Mutating a minibinder against a Desulfovibrio phage tail assembly protein

A proline in a loop, followed directly by two aspartates, marked the binding site on the target, a phage tail assembly protein from Desulfovibrio. Beside this loop lay helices bearing both charged and nonpolar side chains. Every structure and binding outcome described here came from computational prediction, and none was measured.

Target sequence: MATPTFKPLDVEPDSSRSAVVILNYPVQLADRQLAEVTMRRPNMGDLLDHEPKAPDDVASELELIGILCGLKPSEMRLLDATDYARLQDQYVRFRAVPKP

Starting binder, with 93 residues: SKSKAEILAEAAERSLAKLREASEDPDMTEEDMRALAKIVLLRAGLWLPDQARILGPAGAEETRRMEELFERLIREVEKILAGFEERQAARAQ

Co-folded model of the target and the binder:
């Protein structure tokens, strides 16, 4: 029986300062081909400066994840949807609270 | 202006409407349906705790209301997925 992730924030935390996500579908940017993305851990300034107005505020989410990855919104929009979902998953891992 | 609980309720309703519409698409796969449901729950699940921290102890009643809304959202998403999978199973026979 298929169910959604019942506890989306019950994911394995990532305590590192950055993470590399290899794209399944590389993207041709204006100045380079993008085959992997390095995401840095968000700080409180990032969260406050890009706070979504609502849970489904995709524009704010895309902007925040883009800033963590060093990508402009126009570049983020070129990602395959499944690769964006993988970046979203990594963002969740950075937000997850470690357990002792 | 709207309370955070009202914002959450409206976003949940929009998300559920889209999820129901997707579940009725004859080309929709189980894998894609699960992915859409996951995204809906992830977004709400990250947003709610952030808003609760901003509200602080003075906003405890509104936080409780948001938590009730989120639990309801989970149940509604599960209903949509279960209905989708029943229809998929019926078509496979």
């Amino acid at each position: 029986m298929a169910t959604p992730t019942f506890k989306p924030l019950d994911v394995e935390p990532d305590s590192s300062r950055s993470a590399v996500v290899i794209l399944n579908y590389p993207v041709q940017l204006a100045d380079r081909q993008l085959a992997e993305v390095t995401m840095r851990r968000p700080n409180m300034g990032d969260l406050l400066d890009h706070e979504p107005k609502a849970p489904d505020d995709v524009a704010s989410e895309l902007e925040l994840i883009g800033i963590l990855c060093g990508l402009k919104p126009s570049e983020m929009r070129l990602l395959d949807a499944t690769d964006y979902a993988r970046l979203q998953d990594q963002y969740v891992r950075f937000r997850a609270v470690p357990k002792p | 202006s709207k309370s955070k609980a009202e914002i959450l309720a409206e976003a949940a309703e929009r998300s559920l409407a889209k999820l129901r519409e997707a579940s009725e698409d004859p080309d929709m796969t189980e894998e894609d349906m699960r992915a859409l449901a996951k995204i809906v729950l992830l977004r709400a699940g990250l947003w709610l705790p952030d808003q609760a921290r901003i509200l602080g102890p003075a906003g405890a009643e509104e936080t409780r209301r948001m938590e009730e809304l989120f639990e309801r959202l989970i149940r509604e998403v599960e209903k949509i997925l279960a209905g989708f999978e029943e229809r998929q199973a019926a078509r496979a026979q």

Each trial was compared with the best design so far, called the template. Residues belong to the binder unless marked as the target's.

Trial 1 made the mutation E85R in helix 3, where the glutamate had no lasting contact with the target. Predicted affinity was essentially unchanged. The arginine found no partner either.

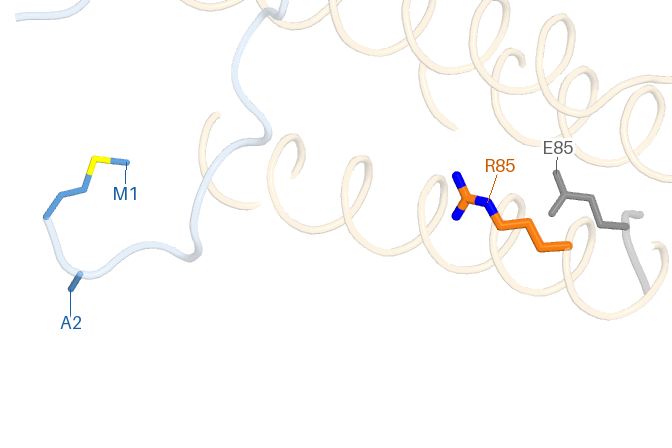
E85R near target M1 and A2, with the old side chain gray, the new one orange and target residues blue. Each close-up shows one of several predicted models, with close polar atoms joined by dashes; the discussion ignores those that don't recur across predictions.

Trial 2 combined R14K in helix 1 with R43Y in helix 2, replacing arginines that formed salt bridges with target D56 and E61, respectively. Predicted affinity decreased sharply, and the binder could not be placed reliably. Tyrosine cannot form a salt bridge and lysine has a shorter reach, so either could have been responsible.

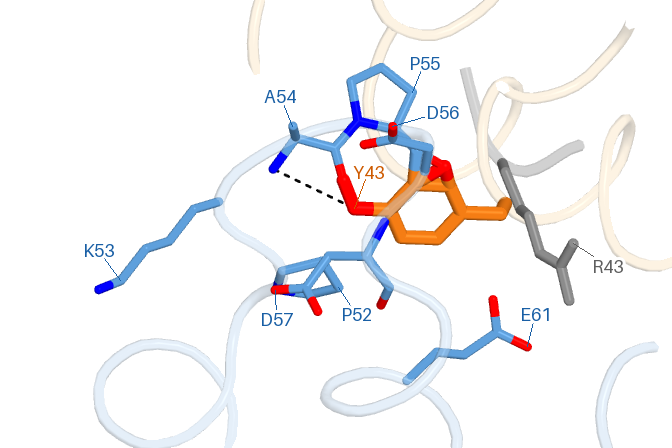
R43Y with target residues P52 to D57 and E61.

Trial 3 introduced K38H and L42N in helix 2. K38 had paired with target D89, and L42 had rested against target V92. Predicted affinity increased, and both mutations entered the template. The binder shifted: H38 met target A85 and hydrogen-bonded to target D89, while N42 hydrogen-bonded to target Q88 and D89. Elsewhere, L8, A11 and E31 reached target P55, D56 and Y25, respectively, although W47 lost target P52 and D50 lost target R95. The new seating may have suited the site better overall, but neither mutation could be credited alone.

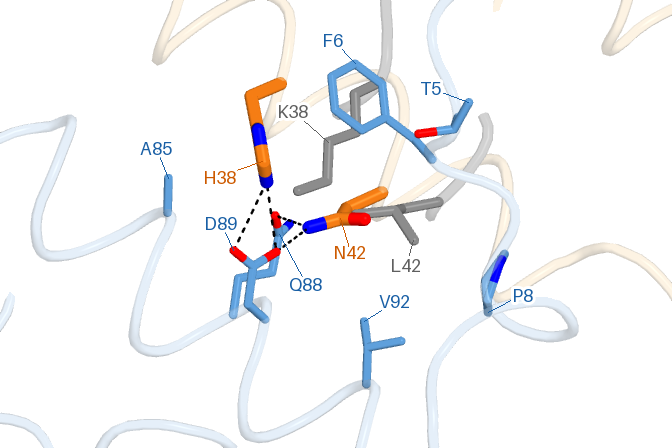
K38H and L42N with target A85, Q88, D89 and V92.

Trial 4 tested R53W, at a helix 2 position that now had no steady partner. Predicted affinity held level. The tryptophan also stayed clear of the target, so its large ring apparently had nothing to cover.

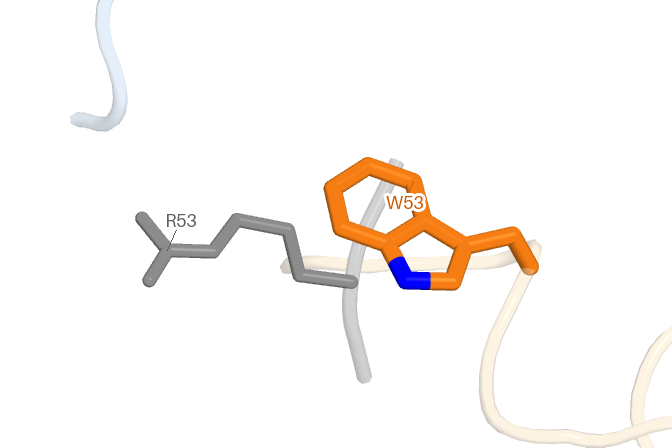
R53W, with the old binder laid onto the new pose and no target residue close enough to draw.

Trial 6 was preceded by a second tyrosine substitution: trial 5 paired N42F with R43Y. N42 had hydrogen-bonded to target Q88 and D89, while R43 had lain along target P55, D56 and V58 and paired with target E61. A large decrease in predicted affinity followed, with no dependable bound arrangement. R43Y was shared with trial 2, which cast suspicion on it without isolating it.

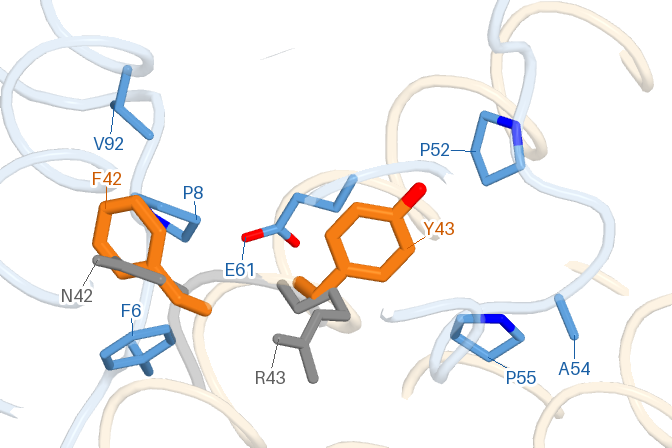
N42F and R43Y with target F6, P55, E61 and V92.

Trial 6 brought together E21K in helix 1 and E85R, replacing glutamates that did not engage the target. Predicted affinity increased, and the pair was carried forward. Neither new side chain made a lasting contact. D50 regained its salt bridge with target R95, while H38 left target A85 and W47 left target K53. The contacts offered no clear explanation, though a more positive binder might suit this acidic site. E85R alone had made no difference earlier.

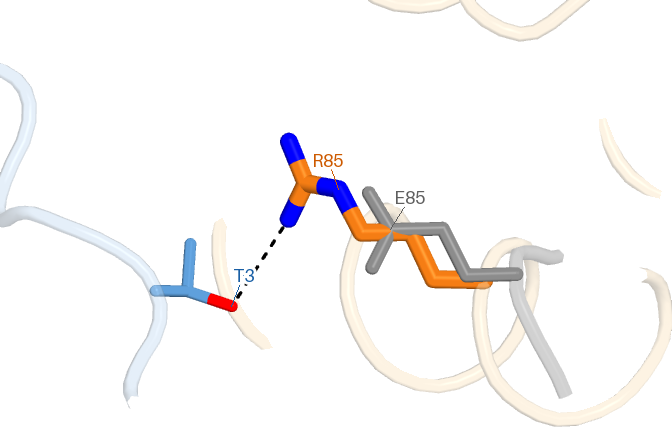
E85R near target T3.

In trial 7, N42E and R43E replaced the partners of target Q88 and D89 and of target E61, respectively. Predicted affinity decreased steeply, and no credible complex emerged. The new carboxylates were probably repelled by target D56, E61 and D89.

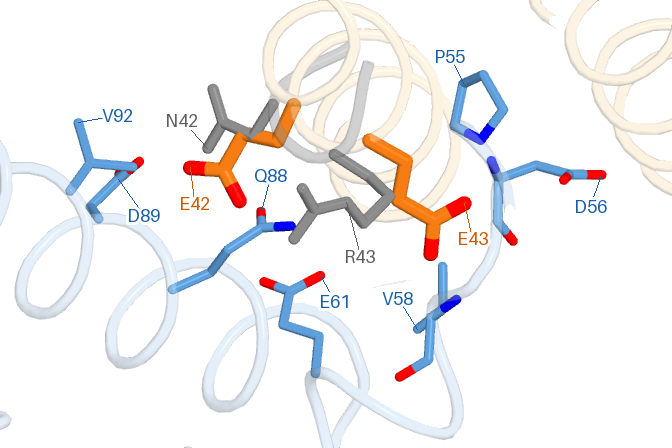
N42E and R43E laid onto the earlier design's pose, with target D56, E61, Q88 and D89.

Trial 8 made A44F in helix 2, where alanine had only grazed target P55. The result was an increase in predicted affinity, and F44 joined the template. Its ring settled against the proline, and W47 recovered its hydrogen bond to the backbone of target P52. Aromatic rings pack well on proline, and this one likely filled space that alanine had left open.

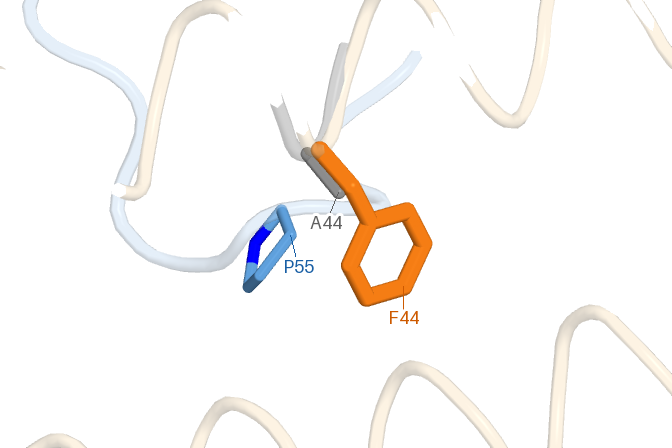
A44F beside target P55.

Trial 9 placed A37P in helix 2, at a position without a regular target contact. Predicted affinity stayed about the same. P37 made no contact either, while E31 moved against target Y25 and near the like-charged target D80. Proline usually strains a helix, but no cost was apparent here.

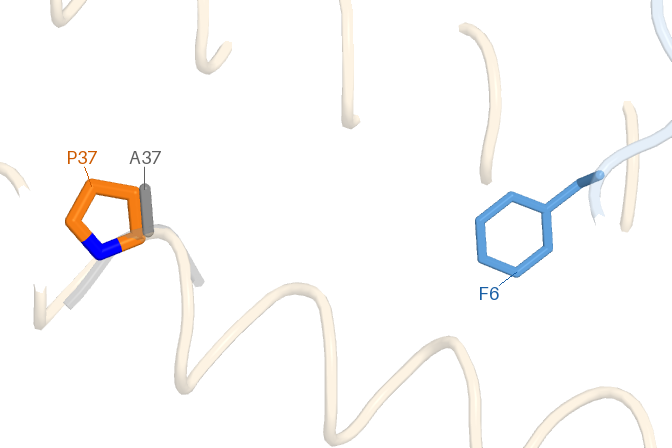
A37P near target F6.

Trial 10 combined I39V in helix 2 with F70Y in helix 3. I39 had nestled against target Y84, A85 and Q88, and F70 had brushed target F6. There was no appreciable change in predicted affinity. Valine kept the same contacts, including a backbone hydrogen bond with target Q88, and Y70 leaned on target F6. Both changes were perhaps too conservative to matter.

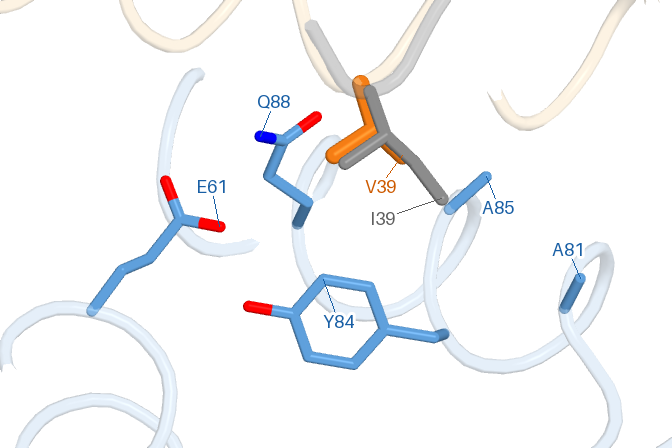
I39V with target Y84, A85 and Q88.

Trial 11 tried I39H and L46Y in helix 2. I39 had touched target Y84, A85 and Q88, and L46 had touched target Y91, V92 and R95. Predicted affinity decreased greatly. In a shifted pose, H39 lost target Y84, and Y46 gave up target V92 and R95 while hydrogen-bonding to target E61. L8 and E31 also lost contacts. One or both positions seemed to prefer an aliphatic side chain to a polar ring.

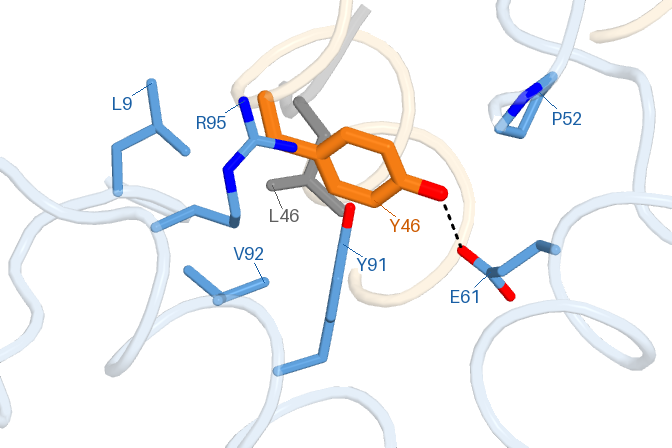
L46Y with target E61, Y91, V92 and R95.

Trial 12 made R43H and W47M. R43 had bridged to target E61, and W47, a helical turn away, had covered target P52, A54 and P55. This brought a marked decrease in predicted affinity. Histidine reached target E61 with a hydrogen bond in place of the salt bridge, and methionine kept only target P55. Losing the charge, the broad ring or both probably loosened the hold on this region.

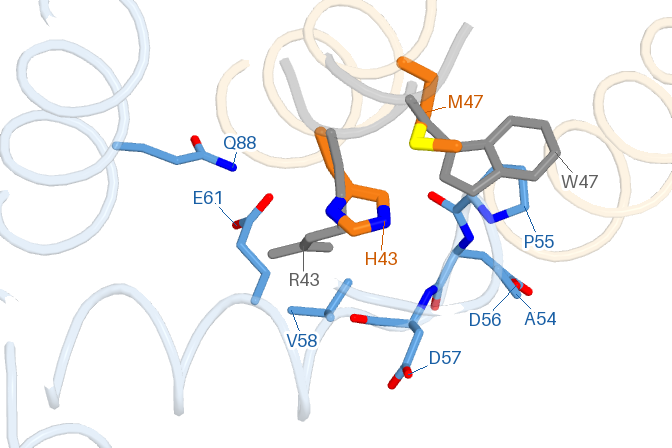
R43H and W47M with target A54, P55, V58 and E61.

Trial 13 tested F44D, replacing the ring that lay on target P55. Predicted affinity decreased sharply. Aspartate scarcely reached target P55 and D56, W47 lost target P52, and L46 lost target R95. Together with trial 8, this suggested a need for nonpolar surface here, with a negative charge near target D56 a likely further penalty.

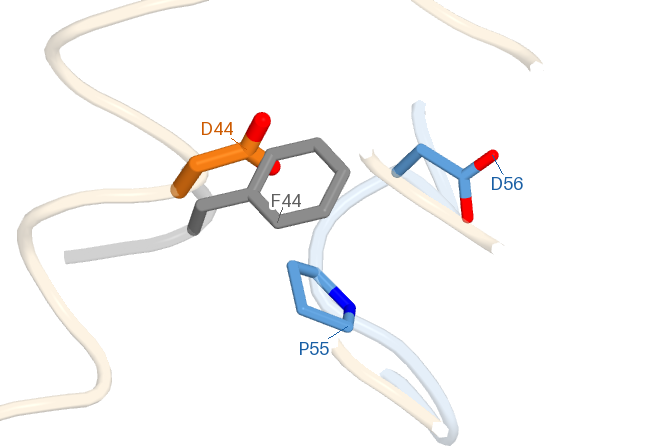
F44D with target P55 and D56.

In trial 14, N42H replaced the asparagine hydrogen-bonded to target Q88 and D89. Predicted affinity was little altered. Histidine made only glancing contacts with those residues and with target F6, P8 and V92, so the asparagine's hydrogen bonds appeared dispensable.

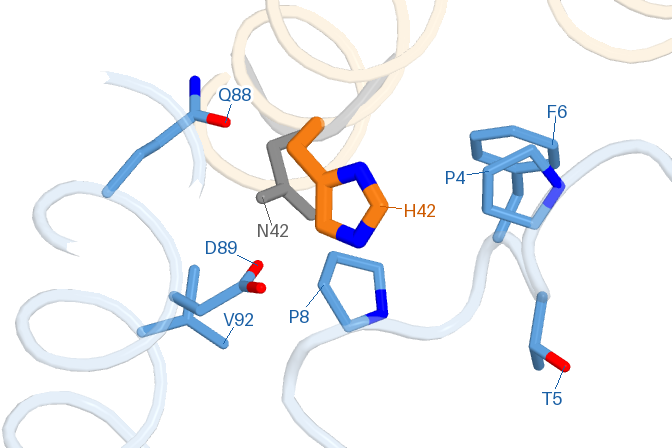
N42H with target F6, P8, Q88, D89 and V92.

Trial 15 joined A11Y in helix 1 with I39W. A11 had sat against target P55 and D56, and I39 against target Y84, A85 and Q88. The decrease in predicted affinity was large, and the binder's placement became uncertain. Either bulky ring may have crowded a close-fitting spot.

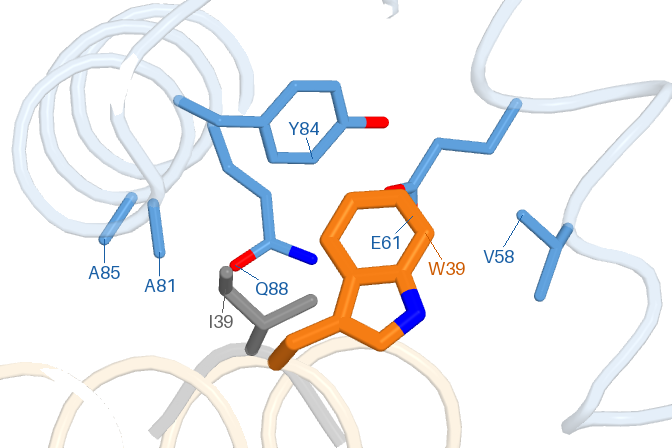
I39W laid onto the earlier design's pose, with target V58, Y84, A85 and Q88.

Trial 16 made A11M, again facing target P55 and D56, and L41M in helix 2, where leucine had touched target F6. Predicted affinity decreased substantially. M11 kept its neighbours, but M41 lost target F6, I7 lost target A54, and D50 approached the like-charged target E51. Extra bulk at position 11 may have disturbed the fit against the loop, though the lost leucine contact could equally have mattered.

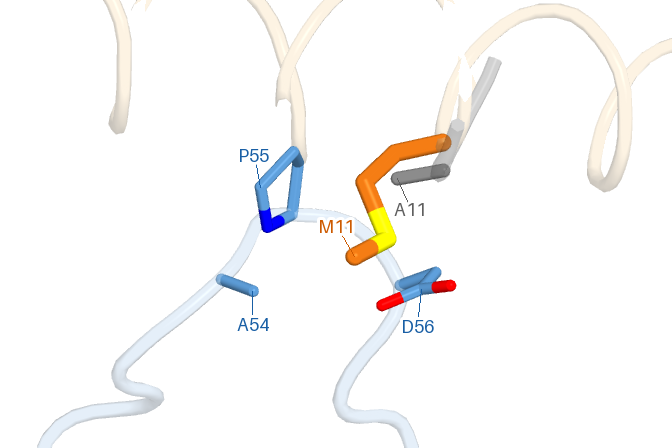
A11M with target A54, P55 and D56.

Trial 17 combined F44W, at the contact with target P55, and L46F, at the contact with target Y91, V92 and R95. A steep decrease in predicted affinity resulted. W44 stayed on the proline, but F46 lost target Y91. The binder shifted, bringing L48 and P49 onto target F6 and taking I7 off target A54 and A11 off target P55. One or both replacements were probably too large.

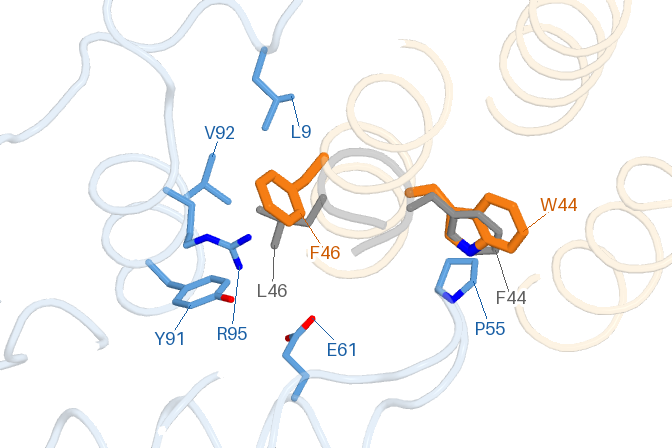
F44W and L46F with target P55, Y91, V92 and R95.

Trial 18 paired L8M in helix 1 with R34T in helix 2. L8 had lain against target P55, and R34 had skimmed target P4. Predicted affinity remained much the same. Methionine kept the proline contact, apparently an adequate substitute, and threonine made no lasting contact.

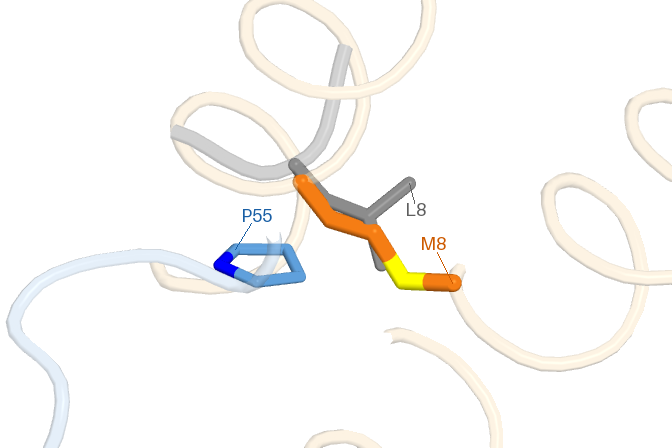
L8M beside target P55.

The best design was the template from trial 8, carrying E21K, K38H, L42N, A44F and E85R. Its predicted affinity was far higher than that of the starting binder, and its interface was modelled with confidence.

Final sequence: SKSKAEILAEAAERSLAKLRKASEDPDMTEEDMRALAHIVLNRFGLWLPDQARILGPAGAEETRRMEELFERLIREVEKILAGFRERQAARAQ

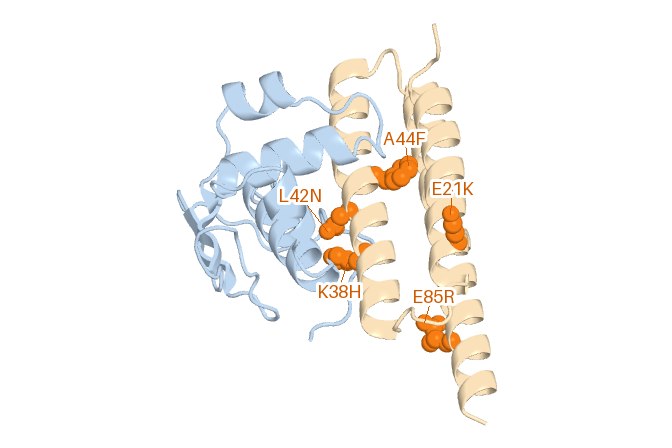
The final complex, with the target pale blue, the binder pale orange and side chains that differ from the start as orange spheres.

The predictions favored a binder that surrounded target P55 with nonpolar side chains: phenylalanine at 44, the best-isolated gain, along with W47, leucine or methionine at 8, and probably a small residue at 11. Against the target's helices they favored aliphatic residues, with isoleucine or valine at 39 and leucine at 46, plus H38 and asparagine or histidine at 42 near target Q88 and D89. The best design also kept L41 on target F6, paired R14 and R43 with target D56 and E61, and carried extra positive charge outside the interface. The predictions disfavored aspartate at 44 and, on the evidence of paired mutations only, acids at 42 and 43, loss of R43 or W47, and larger side chains at 11, 39 and 46.